# Designing a minibinder for a glycine-rich loop

A loop rich in glycine is an awkward thing to grip. It offers few side chains, and its exposed backbone needs hydrogen-bond partners to replace any water that a binder displaces. This site, on a metalloprotease from Actinomycetes, combines such a loop with leucines and nearby charged residues. Every structure and binding outcome below comes from computational prediction, not measurement.

Target sequence: MNITVTRSGGLGGLIRRASVDTGGRGDAAAWQELVRRARLDAAPAYRPAPDRYVYDIEVDGRSYRVGEADLGGPMAELVDRVLAEGGRS

Starting binder, 94 residues: SKKDYIDYLLEEADEEEKDGGVSAKDIIDLLIIIIRFLLQYIKETNISPEKKEELKKIGRKLLEELKELEENDEPTPEHAKRFIKKARKIMKKI

The predicted pose of the binder on its target:
């Protein structure tokens, strides 16, 4: 499973991108459970807001866009872990 | 006054950014210092509590983004331009 998070926007227009490939990892099941709990398909429709972060989340070719204000719970945990532990670009 | 000092530092940061004699990283480091002074000045100024809280939230987010940029990325002149502009907007509202 490939997970890519791109965080963009904010006050300075910063862009940060990271990716995790869970294939063959010992923690693959934990990542799959976190993605399931994140319920990306149930996220509110994205509405632009000035100077707020926007998160583009891609999981195995499926793309989701979430505003900073709607990021919470397991979805925030997923984003935080990908940005902290993923390979940066 | 503190306002004049902060305005002076922002003008110097802006001139250094335009002249290109100081790296974008050094400008970001200077901005971190300026925003800390700005946050303290907002606490001391005589504006409504609602306006004060609004400006403090923006200033804290600006500081957070500057620190993240300084620690995790290579600052660019465009980053410096954007942060200087946002800091000046806060000063205009005080």
């Amino acid at each position: 499973m490939n997970i890519t998070v791109t965080r963009s926007g904010g006050l300075g227009g910063l862009i940060r991108r990271a990716s995790v490939d869970t294939g063959g990892r010992g923690d693959a099941a934990a990542w799959q459970e976190l993605v399931r709990r994140a319920r990306l398909d149930a996220a509110p429709a994205y509405r632009p807001a000035p100077d707020r972060y926007v998160y583009d989340i891609e999981v195995d070719g499926r793309s989701y866009r979430v505003g900073e204000a709607d990021l919470g719970g397991p979805m925030a945990e997923l984003v935080d872990r990908v940005l902290a532990e993923g390979g940066r670009s | 006054s503190k306002k004049d000092y902060i305005d002076y530092l922002l003008e110097e940061a802006d001139e250094e950014e335009k002249d290109g004699g100081v790296s974008a990283k050094d400008i970001i480091d200077l901005l971190i210092i300026i925003i800390r002074f700005l946050l303290q000045y907002i606490k001391e100024t005589n504006i409504s509590p609602e306006k004060k809280e609004e400006l403090k939230k923006i200033g804290r987010k600006l500081l957070e983004e500057l620190k993240e940029l300084e620690e995790n990325d290579e600052p660019t002149p465009e980053h410096a331009k954007r942060f200087i502009k946002k800091a000046r907007k806060i000063m205009k509202k005080i």

The starting binder met the target's G10 to L14 loop with its third and fourth helices. Each variant was built on the best design so far, called the baseline, and compared with it. All edits were to the binder.

## 1. K61R/E74I

With K61R/E74I, binding was expected to increase over the starting design. In helix 3, R61 kept the lysine's packing against target L11 and its salt bridge to target E68, despite sitting near the positive target R52. Loop position 74 had no lasting contact as either residue. The contacts did not explain the gain, and both edits entered the baseline.

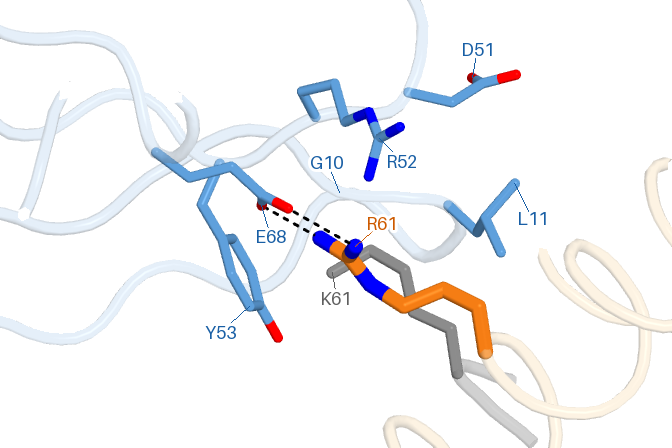
K61R near target L11, R52 and E68, with the old side chain gray, the new one orange and target residues blue. Only one of the repeated predictions is pictured each time, with dashes for its possible hydrogen bonds; only those that persist from model to model count as bonds in the text.

## 2. R61Y/N72D

Making R61Y/N72D was predicted to compromise binding severely. No reliable bound structure emerged. Tyrosine could not replace the salt bridge from R61 to target E68, while N72, also in helix 3, had only grazed target R16 and R88. Losing that bridge may have contributed, but the edits were not separated. Both were dropped.

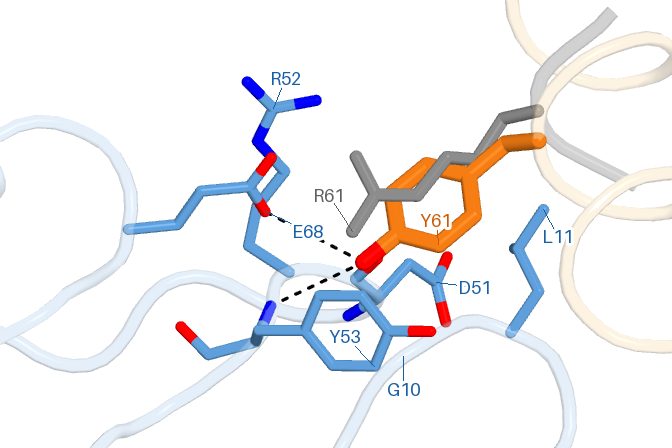
R61Y with target L11, R52 and E68.

## 3. L69G/H79N

Under L69G/H79N, predicted affinity rose sharply. In helix 4, H79 had simply rested against target L14. N79 kept that contact and added hydrogen bonds to the backbone of target G12 and G13, a natural job for a small amide. In helix 3, G69 gave up most of the leucine's contact with target L14, and binder I58 lost touch with target L11. The new bonds plausibly helped, though the gain belonged to the pair, which became part of the baseline.

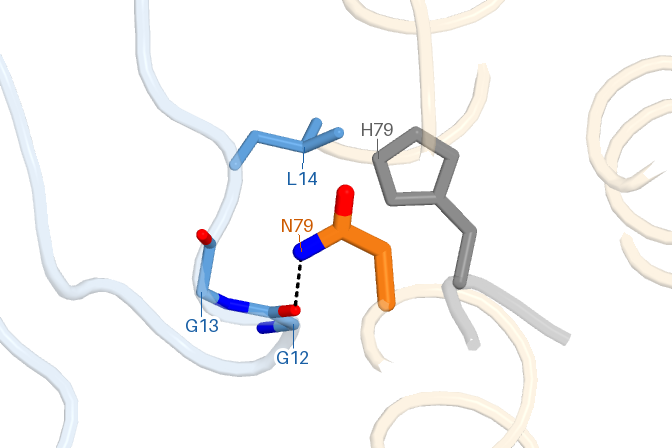
H79N beside target G12, G13 and L14.

## 4. E68M/R82M

E68M/R82M was expected to bind less well than the baseline. Binder E68, in helix 3, had formed salt bridges with target R7 and R16, whereas methionine lay against target Y53. In helix 4, M82 kept the arginine's contact with target G12 and also reached G13. The lost charge pairing seemed the likelier cost, and neither edit was kept.

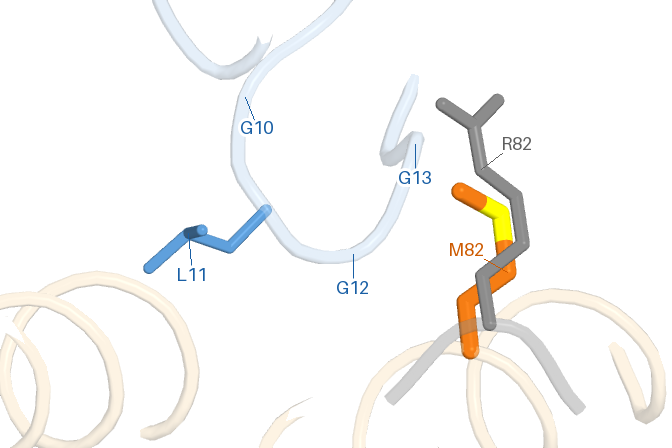
R82M alongside target G10 through G13.

## 5. L62M/N72R

Making L62M/N72R was predicted to weaken binding. M62, in helix 3, packed against target L11 just as leucine had. The backbone of N72 had hydrogen-bonded to target R88. R72 lost that bond and leaned on target R16, bringing positive charge close to both arginines. Repulsion may have outweighed the added packing, although L62M could also have contributed. The baseline stood.

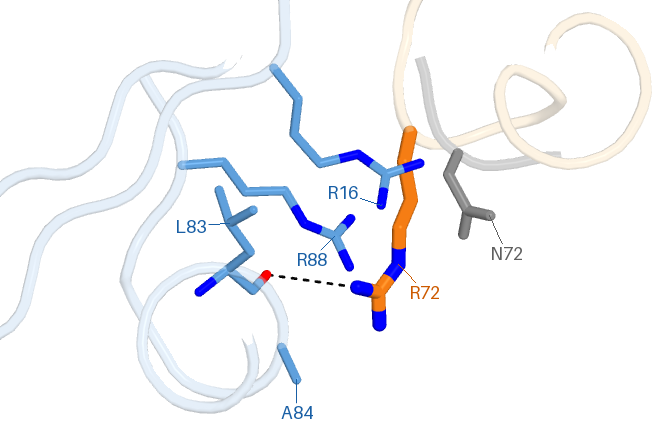
N72R near target R16 and R88.

## 6. D29A/I34V

Under D29A/I34V, predicted affinity held roughly steady. Both positions lay in helix 2, with no persistent target contact before or after, so the interface presumably had little to respond to. The edits were not adopted.

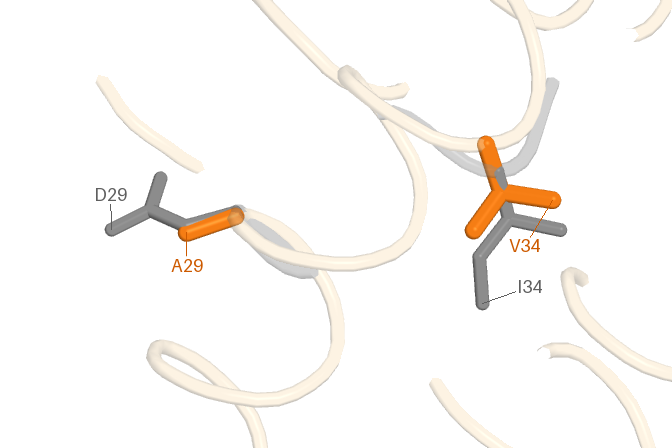
D29A/I34V, with no target residue near enough to draw.

## 7. E65Q/N79I

With E65Q/N79I, binding was expected to fall steeply. The complex could not be modelled with confidence. E65, in helix 3, had packed against target G10, L11 and Y53 and hydrogen-bonded to the backbone of L11 and G12. Glutamine can still form hydrogen bonds, but isoleucine has no polar group to replace those N79 made with the loop. This variant alone could not divide the blame, and it was discarded.

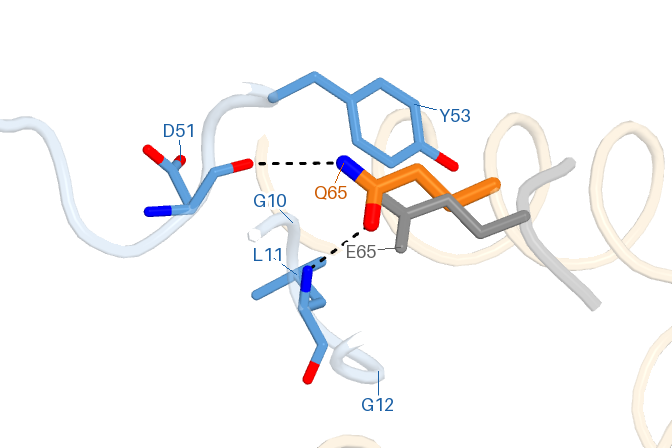
E65Q among target G10, L11, G12 and Y53.

## 8. K86M

Making K86M was predicted to impair binding. In helix 4, lysine had packed against target L11 while forming a salt bridge with target D51. Methionine preserved only the packing, which suggested that the charge mattered. K86 stayed.

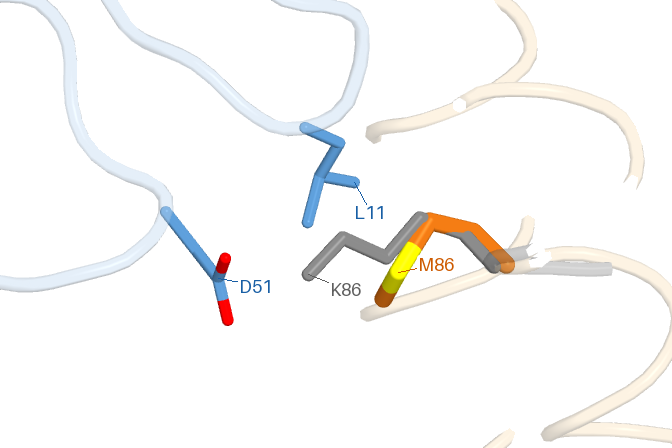
K86M next to target L11 and D51.

## 9. D73P/P75D

Under D73P/P75D, predicted affinity dropped sharply. Both sat in the binder loop between helices 3 and 4. D73 had brushed target R7, L14, I15 and R16, while P73 made no consistent contact. Position 75 traded a faint touch on target L14 for one on I15. Such light contacts hardly explained the loss, though moving a rigid proline may have reshaped the loop. The pair was rejected.

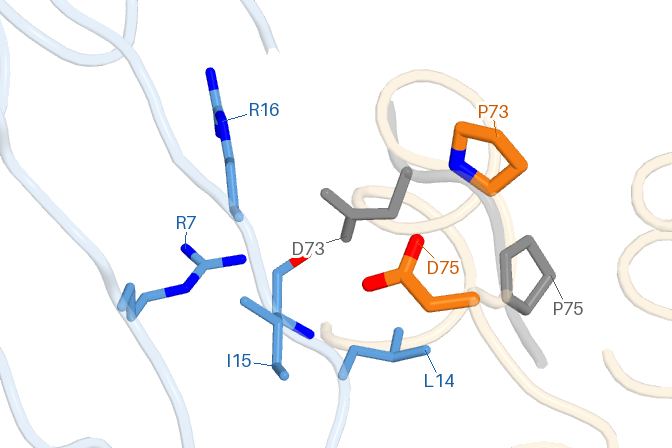
D73P/P75D near target R7, L14, I15 and R16.

## 10. R82A

With R82A, binding was expected to stay about level. Alanine still lay against target G12, while binder F83 and K86 gained contacts with target L11. The long, charged side chain thus seemed dispensable, which also pointed toward E68M as the problem in variant 4. The baseline kept R82.

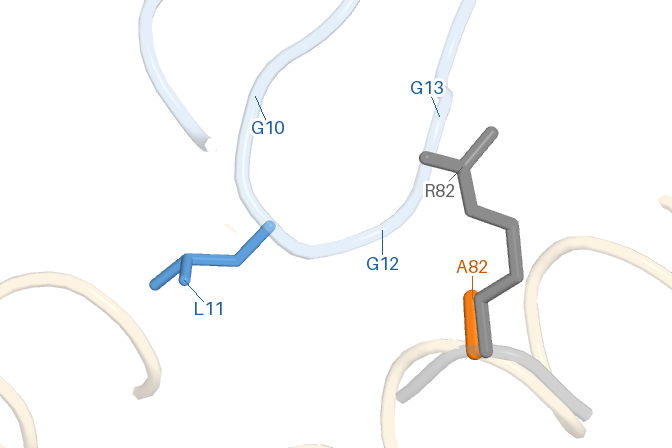
R82A beside target G10 through G13.

## 11. L62W/E65V

Making L62W/E65V was predicted to damage binding badly. No trustworthy binding arrangement was found. Bulky tryptophan may have crowded target L11, where L62 had packed, and valine lacked the polar tip that E65 offered the target backbone. Either could have been responsible, and neither was retained.

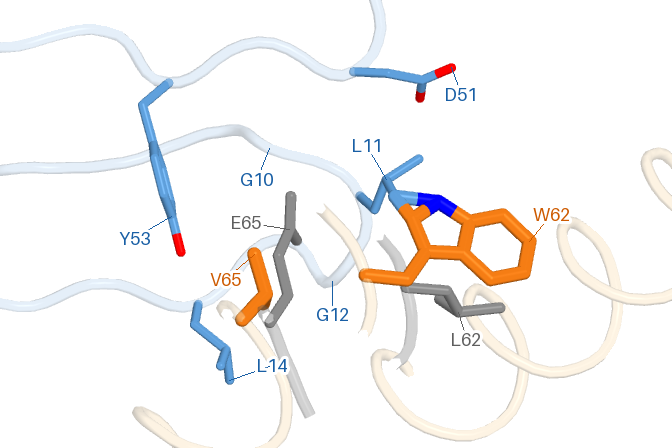
L62W/E65V around target L11, G12 and Y53.

## 12. E65D/K86S

Under E65D/K86S, predicted affinity went far down. The shorter D65 hydrogen-bonded to target Y53 and the L11 backbone, but lost the G12 bond and the packing on G10 and L11. S86 also bonded to that backbone, while giving up lysine's packing and its bridge to target D51. The new bonds apparently could not make up for the lost reach and charge, so the baseline remained.

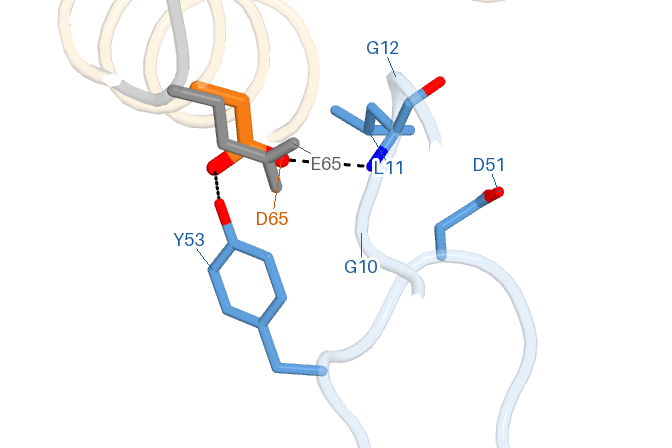
E65D with target G10, L11, G12 and Y53.

## 13. L62M/F83L

L62M/F83L was expected to bind far less well. M62 again kept the contact with target L11. In helix 4, F83 had covered target G12 and L14, whereas leucine touched L11 and G12 and left L14. A broad ring may cover this loop better, but L62M had now appeared in two setbacks and could not be cleared. Both edits were set aside.

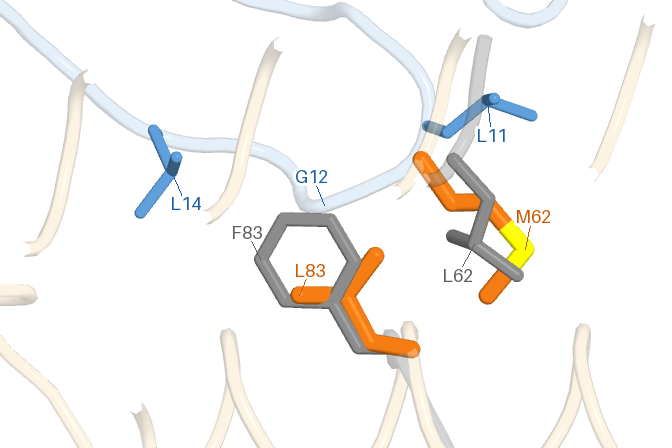
L62M/F83L beside target L11, G12 and L14.

## 14. E64D/P75T

Making E64D/P75T was predicted to improve binding. Position 64, in helix 3, had no stable target contact either way, and T75 only skimmed target L14, as proline had. However, neighboring binder I74 now packed against target L14 and R16. Removing the proline may have let the loop settle closer, though neither edit was tested alone. Both joined the baseline.

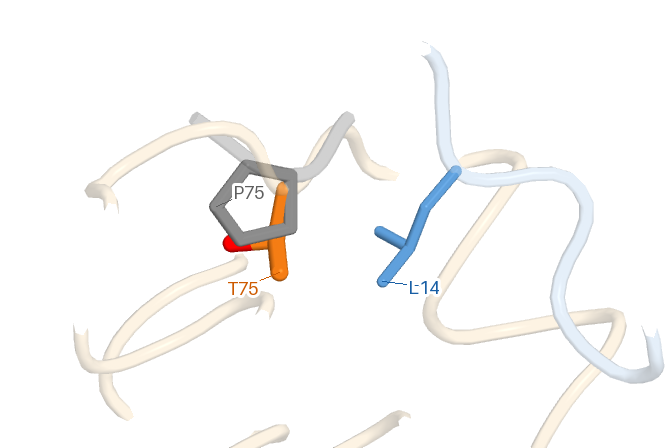
P75T near target L14.

## 15. N72L

Under N72L, predicted affinity went up. N72 had hydrogen-bonded to target R88. Leucine held R88 through its own backbone and added packing against target R16. Elsewhere, binder I58 regained target L11, and binder R82 bonded to the backbone of target G10. An arginine has a hydrocarbon stem, and leucine probably exploited it without the repulsion that R72 had brought. The edit was carried forward.

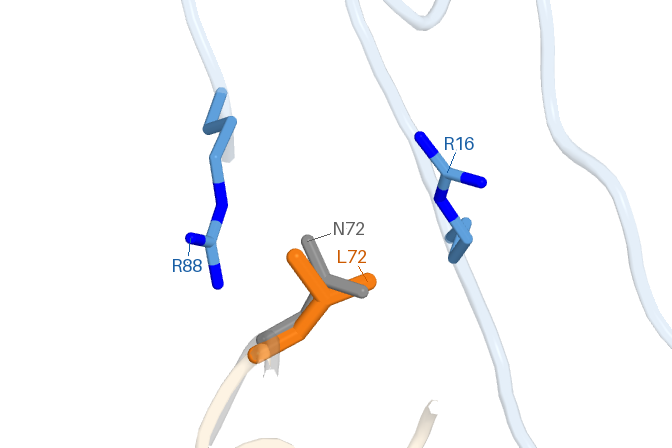
N72L with target R16 and R88.

## 16. E65Q

With E65Q alone, binding was expected to roughly match the baseline. Glutamine kept the packing on target L11 and Y53 and the bond to the L11 backbone, but lost G10 and G12. Binder R61 shifted from target E68 toward D51 and R52. Length and hydrogen bonding therefore seemed more important than charge at position 65. This made N79I the stronger suspect in variant 7, although the baseline had since changed. E65 was retained.

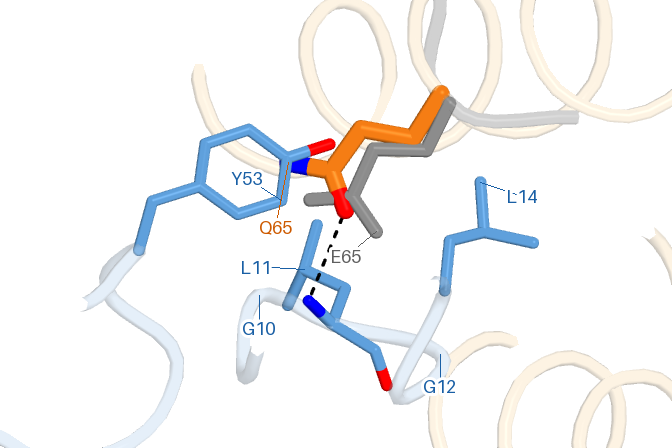
E65Q among target G10, L11, G12 and Y53.

## What this target wants

The best design was variant 15, carrying K61R/E64D/L69G/N72L/E74I/P75T/H79N. It had a confidently modelled interface and was predicted to bind far better than the start.

Final binder: SKKDYIDYLLEEADEEEKDGGVSAKDIIDLLIIIIRFLLQYIKETNISPEKKEELKKIGRRLLDELKEGEELDITTPENAKRFIKKARKIMKKI

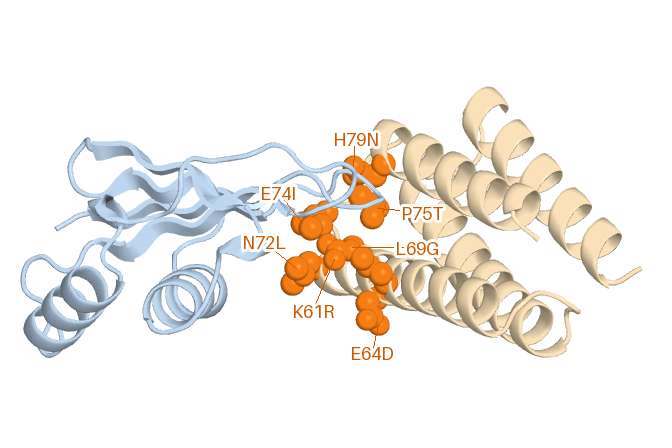
The final complex, with the target pale blue, the binder pale orange and side chains that differ from the start as orange spheres.

The predictions favored hydrophobic cover for the target's leucines: binder I58, L62 and the stems of R61 and K86 around L11, with I74 and F83 against L14. For the exposed loop backbone, they favored asparagine at binder position 79 and a long polar side chain, glutamate or glutamine, at 65. Position 82 tolerated alanine.

Around the loop, they favored complementary charges, with binder R61 facing target E68, binder E68 facing target R7 and R16, and binder K86 facing target D51. Leucine at binder position 72 suited the stem of target R16.

The predictions argued against neutralizing binder position 86. On evidence from paired edits, they also disfavored removing the charge at 61 or 68, shortening 65, putting a positive charge at 72, making 79 hydrophobic, replacing L62 or F83, and moving proline to 73.